Q: The target is an acyl-CoA thioesterase from Hyphomicrobiales: MSQNQFVPPDGAFTRTVPIRFSHCDPAGVVYFPHYFDMFNGLIEDWYTEQLGVNYSKLIISDRHGFPYVHIETDFKMPSRMGEHLDLTLLLTRIGRSSLSVVIVGHLGGVERLRARLVTAMTSLETQRAIELPQALRQKFEDYLRRTGPAQS

The starting minibinder is: MEITSITIDIPTDDGIVYLFITVELPDGRRKTKEVEAPASELQEVYADLDRYVRDAVEEIIDELEEEDE

Computed backbone of the complex, before any changes:
């Protein structure tokens, strides 16, 4: 019988999230809104740690936002209190102003969730989408080249 | 009953935010509920996503109870 197998590509950004009491419903299973906070944290850490970009400075000083324009999450298996869930960030597409991201939650080689996210770089001053700055685009392209395109 | 998918789709203009919530029933059937909100309320949707999802699931339950009538 086929399983939802997942092995991160070499060089992929992965962070482990310990599933805590505060993440869970009374049955000890992650309550779904906490996953979205985990996704936001992973993206910020990816910018900071993998790309070498200070995420908060981008927003506060440069006045650039990255609002979501699409969020799709498939919940394949629950995660339970006491487990350590691995979250891996991959790219599928780099557009003119947009970035398409996949986050795979996995443990023990088994995919437990898959989120497909699209952000659009936006000026916080004009509220309009703006073209990705070339320096930032290059960092996205380097990561995509290193890890390969994600499967959807 | 288990939530198997949550999708939020935001058009590029000031239109409608679409939420799609899919659940799997104990008998293996899947049901999807579409919820719409004005794009002007997007921040409220994110801040109170739990309520929007719970309301959608309650509507699915209500529909199932009517079918069993």
């Amino acid at each position: 019988m086929s399983q939802n197998q997942f092995v991160p590509p070499d060089g992929a950004f992965t962070r482990t999230v310990p599933i805590r009491f505060s993440h869970c419903d009374p049955a000890g299973v992650v309550y779904f809104p906490h996953y979205f906070d985990m996704f936001n944290g992973l993206i910020e850490d990816w910018y900071t740690e993998q790309l070498g970009v200070n995420y908060s400075k981008l927003i506060i000083s440069d006045r650039h936002g990255f609002p979501y324009v699409h969020i799709e999450t498939d919940f394949k298996m629950p995660s339970r209190m006491g487990e350590h869930l691995d979250l891996t960030l991959l790219l599928t597409r780099i557009g003119r102003s947009s970035l398409s991201v996949v986050i795979v939650g996995h443990l023990g080689g088994v995919e437990r969730l898959r989120a497909r996210l699209v952000t659009a770089m936006t000026s916080l001053e004009t509220q309009r989408a703006i073209e990705l700055p070339q320096a930032l685009r290059q960092k996205f392209e380097d990561y995509l080249r290193r890890t390969g395109p994600a499967q959807s | 009953m288990e939530i198997t998918s949550i999708t939020i789709d935001i058009p590029t203009d000031d239109g409608i935010v679409y939420l799609f919530i899919t659940v799997e029933l104990p008998d293996g059937r899947r049901k999807t509920k579409e919820v719409e909100a004005p794009a002007s309320e997007l921040q409220e949707v994110y801040a109170d996503l739990d309520r929007y999802v719970r309301d959608a699931v309650e509507e699915i339950i209500d529909e199932l109870e009517e079918e069993d009538e």

A: All structures here are predicted, and the binding outcomes are computed from them rather than measured.

Q: How does mutating binder Ile8 to Asn affect recognition of the target?

A: Ile8 rests against target Ile71, and their backbones hydrogen-bond. Predicted recognition suffers. The mutant cannot be placed on the target with confidence, so its contacts are unknown, but a polar amide probably suits this greasy spot poorly.

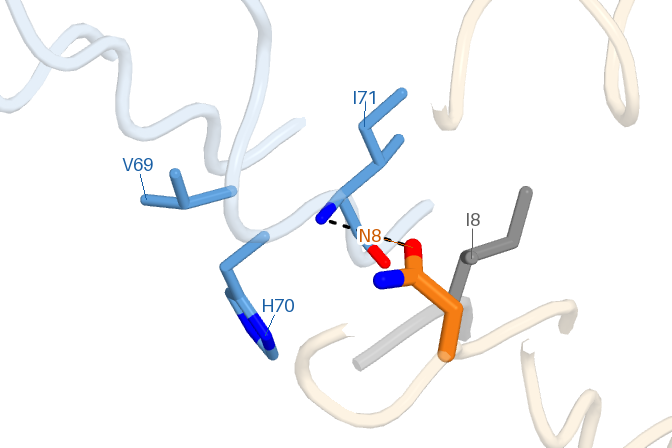
Ile8 to Asn near target Val69, His70 and Ile71, with the old side chain gray, the new one orange and target residues blue. The close-ups each come from a single predicted structure, whose polar contacts are dashed; the text goes by what most predictions agree on, which may be fewer bonds.

Q: Should I expect Ile6 to Glu to boost binding?

A: Ile6 touches target Phe32, Phe36 and Phe75 and pairs with the backbone of Thr73. No, expect a decline. Glu6 keeps those contacts, but the binder shifts and its Ser5 loses hydrogen bonds to target Thr73 and Asp74. Burying a charge among aromatic rings is likely costly.

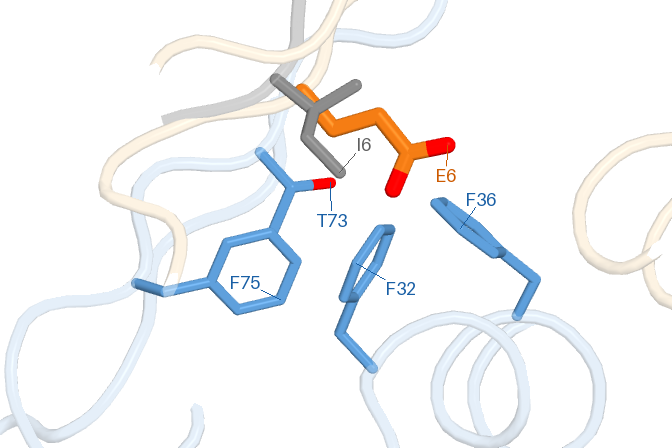
Ile6 to Glu beside target Phe32, Phe36, Thr73 and Phe75.

Q: Is binding better after Ile8 to Met, Leu49 to Arg and Asp50 to Leu together?

A: In the parent, Ile8 contacts target Ile71, Leu49 touches Phe32 and Phe36, and Asp50 hydrogen-bonds to Tyr31. Predicted binding is worse. The binder repositions, with Met8 on target Tyr68 and Ile71, Arg49 at Pro67 and Tyr68, and Leu50 on Phe36 and Tyr68. No single mutation can be blamed.

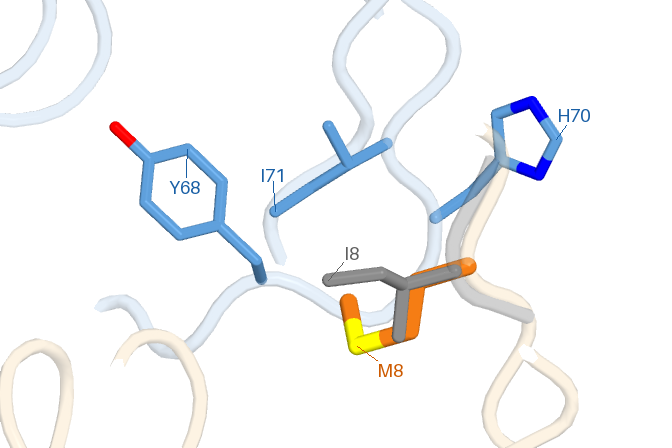
Ile8 to Met beside target Tyr68, His70 and Ile71.

Q: What does Thr4 to Leu do to recognition?

A: Thr4, on the binder's first strand, pairs with the backbone of target Phe75. Modelled recognition looks essentially the same, so the parent stays. Leu4 keeps the hydrogen bond, which presumably depends little on the side chain.

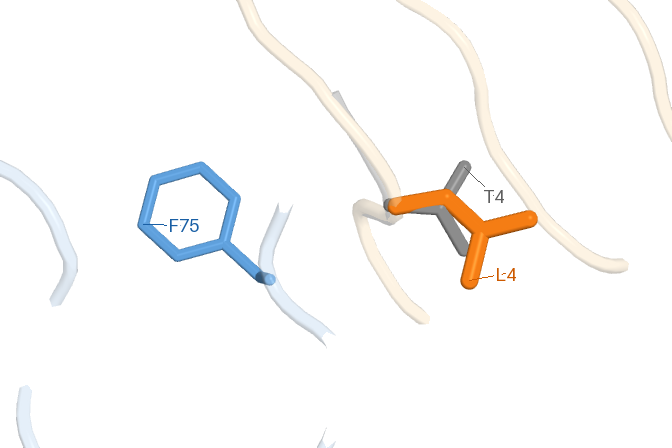
Thr4 to Leu next to target Phe75.

Q: Is a boost likely from Ile8 to Val?

A: Ile8 has both side-chain and backbone contact with target Ile71. Yes, a large boost is predicted, and this mutant becomes the parent. Val8 keeps only the backbone bond, while binder Ile10 gains target Tyr68 and binder Ala39 gains Gln127. Valine is still hydrophobic and well suited to a strand, and its smaller size may let neighbouring parts settle better.

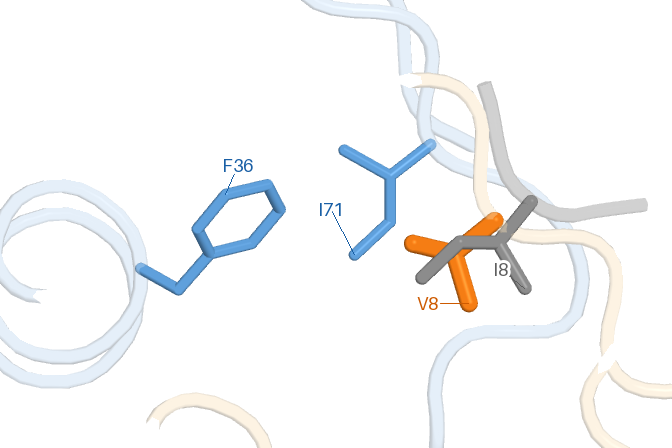
Ile8 to Val with target Phe36 and Ile71.

Q: With Val8 in place, is binding better after Tyr46 to Ser, or not?

A: Tyr46, in the binder's first helix, lies against target Pro67 and Tyr68. Computed binding is far worse. The binder shifts, Ser46 meets target Phe36 and Asp37, and binder Leu42 leaves Pro67. Serine is probably too small to replace the ring as an anchor.

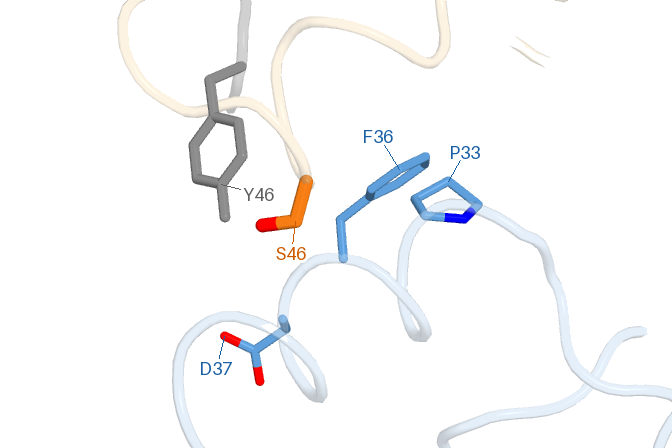
Tyr46 to Ser near target Pro33, Phe36 and Asp37, with the old binder laid onto the new pose.

Q: Can you help me understand the effect of Ile3 to Val on recognition?

A: Ile3, in a loop before the first strand, touches target Phe32 and Phe75. Predicted recognition is about the same, and the parent is kept. Val3 reaches both rings, so the extra carbon seems dispensable.

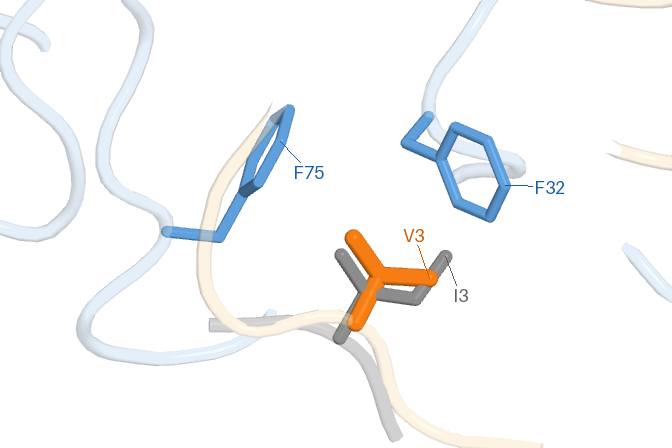
Ile3 to Val beside target Phe32 and Phe75.

Q: Should I expect Ile10 to Val to strengthen binding?

A: Ile10, just past that strand, touches target Tyr68 and Val69 and bonds to the Val69 backbone. No, expect a steep decline. Val10 holds Val69 but loses Tyr68, and binder Ala39 and Leu42 part from target Gln127 and Pro67. Here isoleucine's extra reach appears to matter.

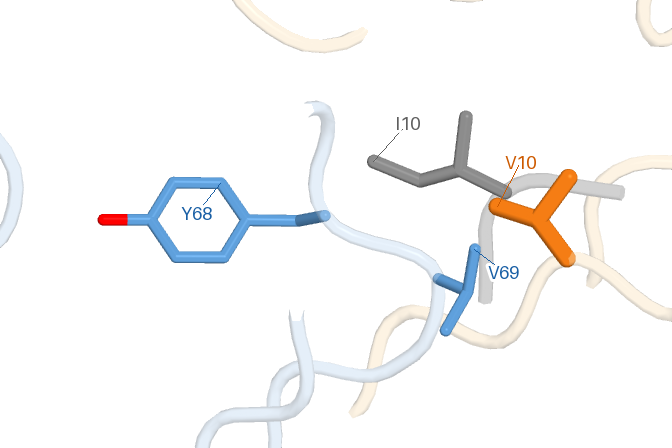
Ile10 to Val beside target Tyr68 and Val69.

Q: Is binding better with Ile3 to Glu, Tyr46 to Trp and Asp50 to Asn?

A: Ile3 sits on target Phe32 and Phe75, Tyr46 on Pro67 and Tyr68, and Asp50 on Pro33. It is predicted to be much worse. Glu3 lies by target Lys76 and the like-charged Asp74, Trp46 touches Pro67 and Leu124, and Asn50 hydrogen-bonds to Asp37. Repulsion or the bulkier ring could contribute, but their effects are not separated.

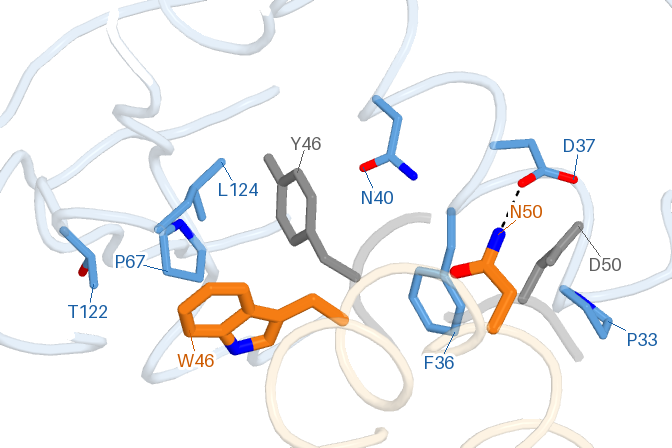
Tyr46 to Trp and Asp50 to Asn among target residues including Pro33, Asp37, Pro67 and Leu124.

Q: How does recognition respond to Ile3 to Leu, Asp9 to Gln and Ala39 to Val?

A: Ile3 contacts target Phe32 and Phe75, Asp9 hydrogen-bonds to His70, and Ala39 touches Gln127. Recognition suffers in the prediction. Leu3 only grazes target Phe75, as Gln9 does Val69 and His70, and Val39 does Gln127. Any of these loosened contacts might be responsible.

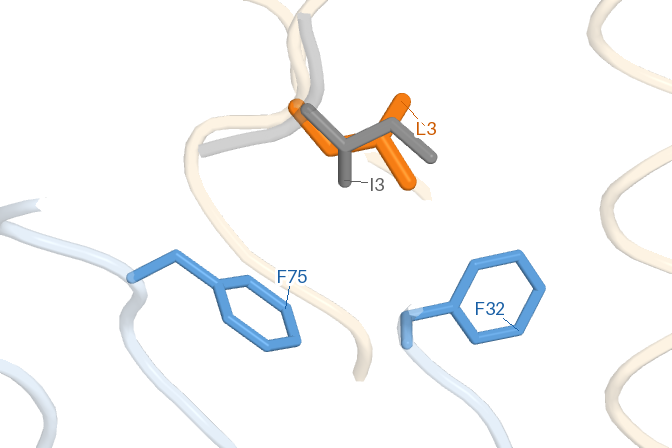
Ile3 to Leu near target Phe32 and Phe75.

Q: Would you expect a boost from Gln43 to Phe?

A: Gln43, in the first helix, just brushes target Leu124. Yes, a boost is predicted, and Phe43 joins Val8 in the parent. The ring settles against target Ile59 and Leu124, plausibly covering a hydrophobic patch that the polar glutamine leaves underused.

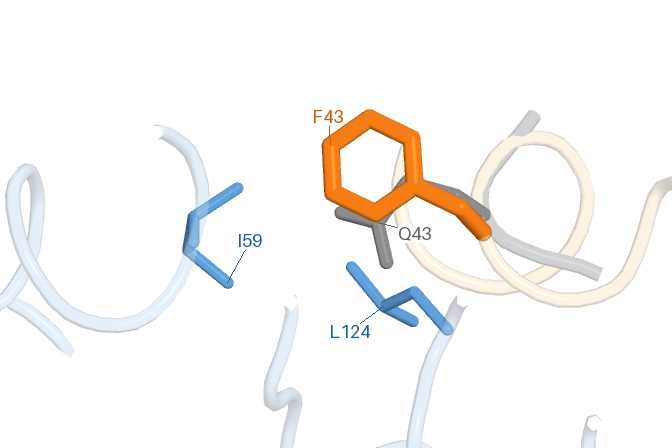
Gln43 to Phe with target Ile59 and Leu124.

Q: Is binding better or not after Ile3 to Val, Thr4 to Lys and Asp50 to Gly?

A: Ile3 touches target Phe32 and Phe75, Thr4 bonds to the Phe75 backbone, and Asp50 rests on Pro33 near the like-charged Asp37. Predicted binding is better, and all three enter the parent. Val3 and Lys4 keep their Phe75 contacts, while Gly50 hardly meets the target. Binder Tyr46 gains target Ile59 and Gly65 but leaves Tyr68, and binder Phe43 leaves Ile59.

Relief of repulsion from Asp37 is a plausible reason, though no mutant isolates it. Earlier combinations also remove Asp50 and fare worse, so losing that charge is no guarantee.

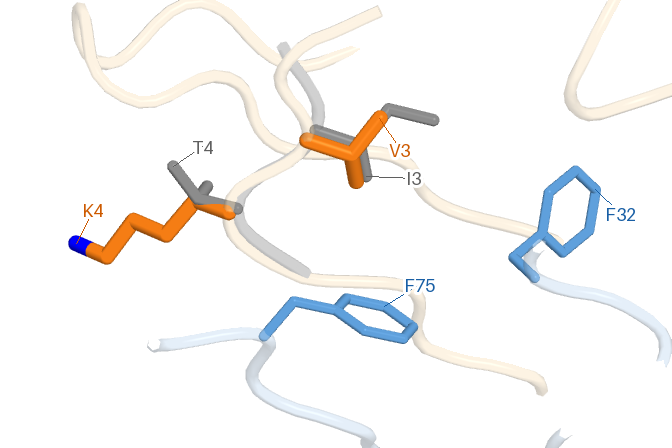
Thr4 to Lys and Ile3 to Val near target Phe32 and Phe75.

Q: I wonder how Tyr46 to Ser, Leu49 to Val and Leu64 to Phe affect recognition.

A: Tyr46 now nestles among target Ile59, Gly65, Phe66, Pro67 and Leu124. Binder Leu49 touches Phe36 and Tyr68, while Leu64 has no lasting target contact. Modelled recognition suffers greatly. Ser46 only skims target Asn40 and Tyr68, Val49 skims Ile71, and Phe64 remains uninvolved. Lost packing at the shortened side chains is the likely cause.

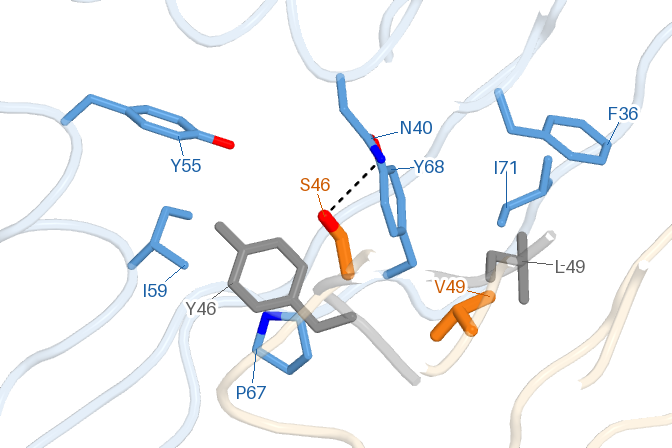
Tyr46 to Ser and Leu49 to Val among target residues including Phe36, Asn40, Pro67, Tyr68 and Ile71.

Q: Should I expect a boost from Tyr46 to Ser alone in this parent?

A: Besides its packing, Tyr46 hydrogen-bonds to target Tyr55 and the Phe66 backbone, and through its own backbone to Asn40. No, expect a large decline. Ser46 retains only a faint touch on Asn40. Binder Phe43 picks up target Pro67, Thr122 and Gln127, apparently without compensating. Losing this tyrosine is enough by itself, probably because serine can neither fill its space nor reach its partners.

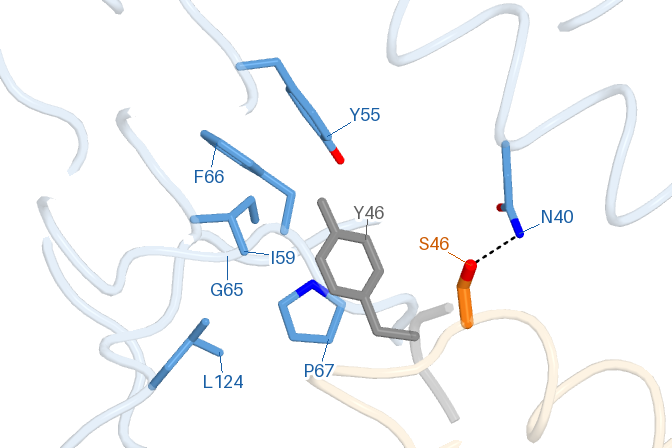
Tyr46 to Ser with target Asn40, Tyr55, Ile59, Gly65, Phe66, Pro67 and Leu124.

Q: Is binding any better after Ile10 to Thr?

A: Ile10 still lies on target Tyr68 and Val69, with a backbone bond to the latter. Predicted binding is far worse. Thr10 has no stable contact, and binder Val3, Thr7 and Val8 lose their packing too. A smaller, more polar residue here seems to loosen the whole strand.

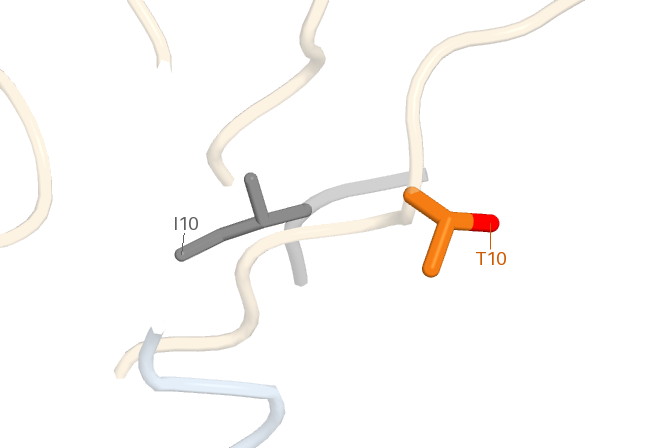
Ile10 to Thr, with the old binder laid onto the new pose and no target residue close enough to draw.

Q: What happens to recognition with Ser5 to Lys, Phe20 to Tyr and Tyr46 to Ser?

A: Ser5 touches target Asp74, Phe20 has no consistent target contact, and Tyr46 fills the site by Tyr55 and Pro67. Computed recognition falls sharply. Lys5 forms salt bridges with target Glu72 and Asp74, Tyr20 stays uninvolved, and Ser46 hydrogen-bonds to Asn40. Losing Tyr46 could explain the fall by itself, leaving the value of Lys5 unknown.

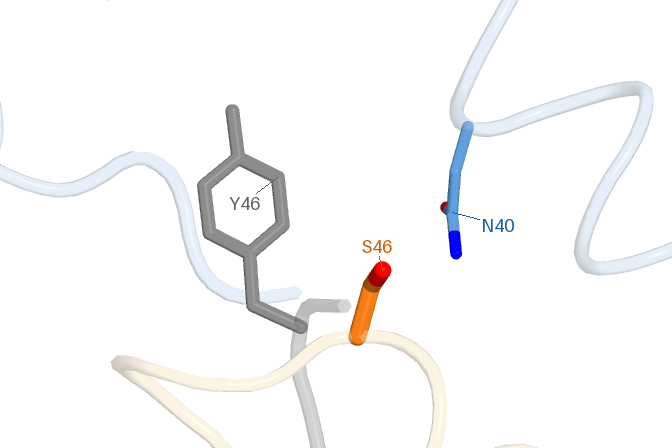
Tyr46 to Ser near target Asn40, with the old binder laid onto the new pose.

Q: Are Ile6 to Leu, Leu49 to Ile and Glu58 to Leu likely to boost binding?

A: Ile6 touches target Phe32 and Phe75, Leu49 touches Phe36 and Tyr68, and Glu58 hydrogen-bonds to Tyr31. No, expect a large drop. Leu6 trades Phe75 for Phe36, Ile49 loses Tyr68, and Leu58 scarcely reaches Tyr31. Altered branching and the missing hydrogen bond may both matter, but their shares cannot be told apart.

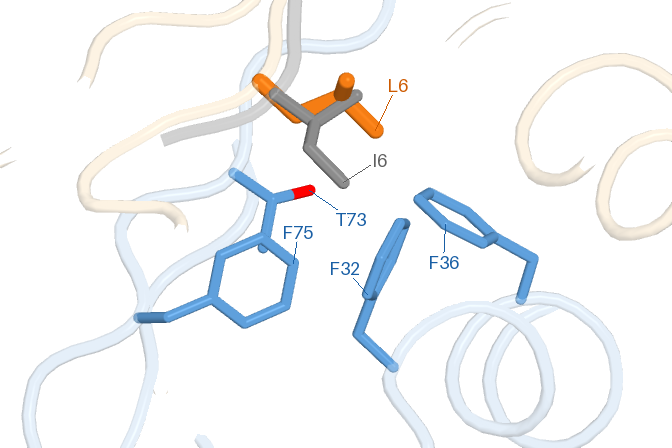
Ile6 to Leu beside target Phe32, Phe36, Thr73 and Phe75.

Q: Which design comes out best overall?

A: It carries Ile3 to Val, Thr4 to Lys, Ile8 to Val, Gln43 to Phe and Asp50 to Gly. Its interface is confidently modelled, and it is predicted to bind far better than the start.

Its sequence is: MEVKSITVDIPTDDGIVYLFITVELPDGRRKTKEVEAPASELFEVYADLGRYVRDAVEEIIDELEEEDE

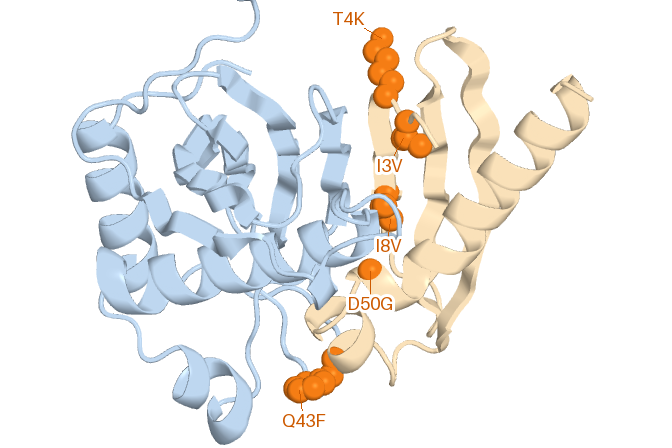
The final complex, with the target pale blue, the binder pale orange and side chains that differ from the start as orange spheres.

Q: What does this target want from a binder?

A: The predictions favor backbone pairing of binder positions 4, 6, 8 and 10 with target Phe75, Thr73, Ile71 and Val69. Along this stretch they prefer hydrophobic side chains of particular sizes: isoleucine at 6, valine at 8, and isoleucine at 10 to reach target Tyr68. Position 3 accepts isoleucine or valine, and position 4 is tolerant.

On the helices, they favor Tyr46, which packs around target Pro67 and hydrogen-bonds to Tyr55 and Phe66, and Phe43, which ends up against target Arg63. The best design also has Leu49 on target Phe36 and Tyr68, Glu58 bonded to Tyr31, and glycine at 50, though none of these is tested alone.

They disfavor polar or charged residues at binder positions 6, 8 and 10, shortening Ile10, and replacing Tyr46 with serine. Less certainly, they suggest keeping acidic side chains away from target Asp37 and Asp74.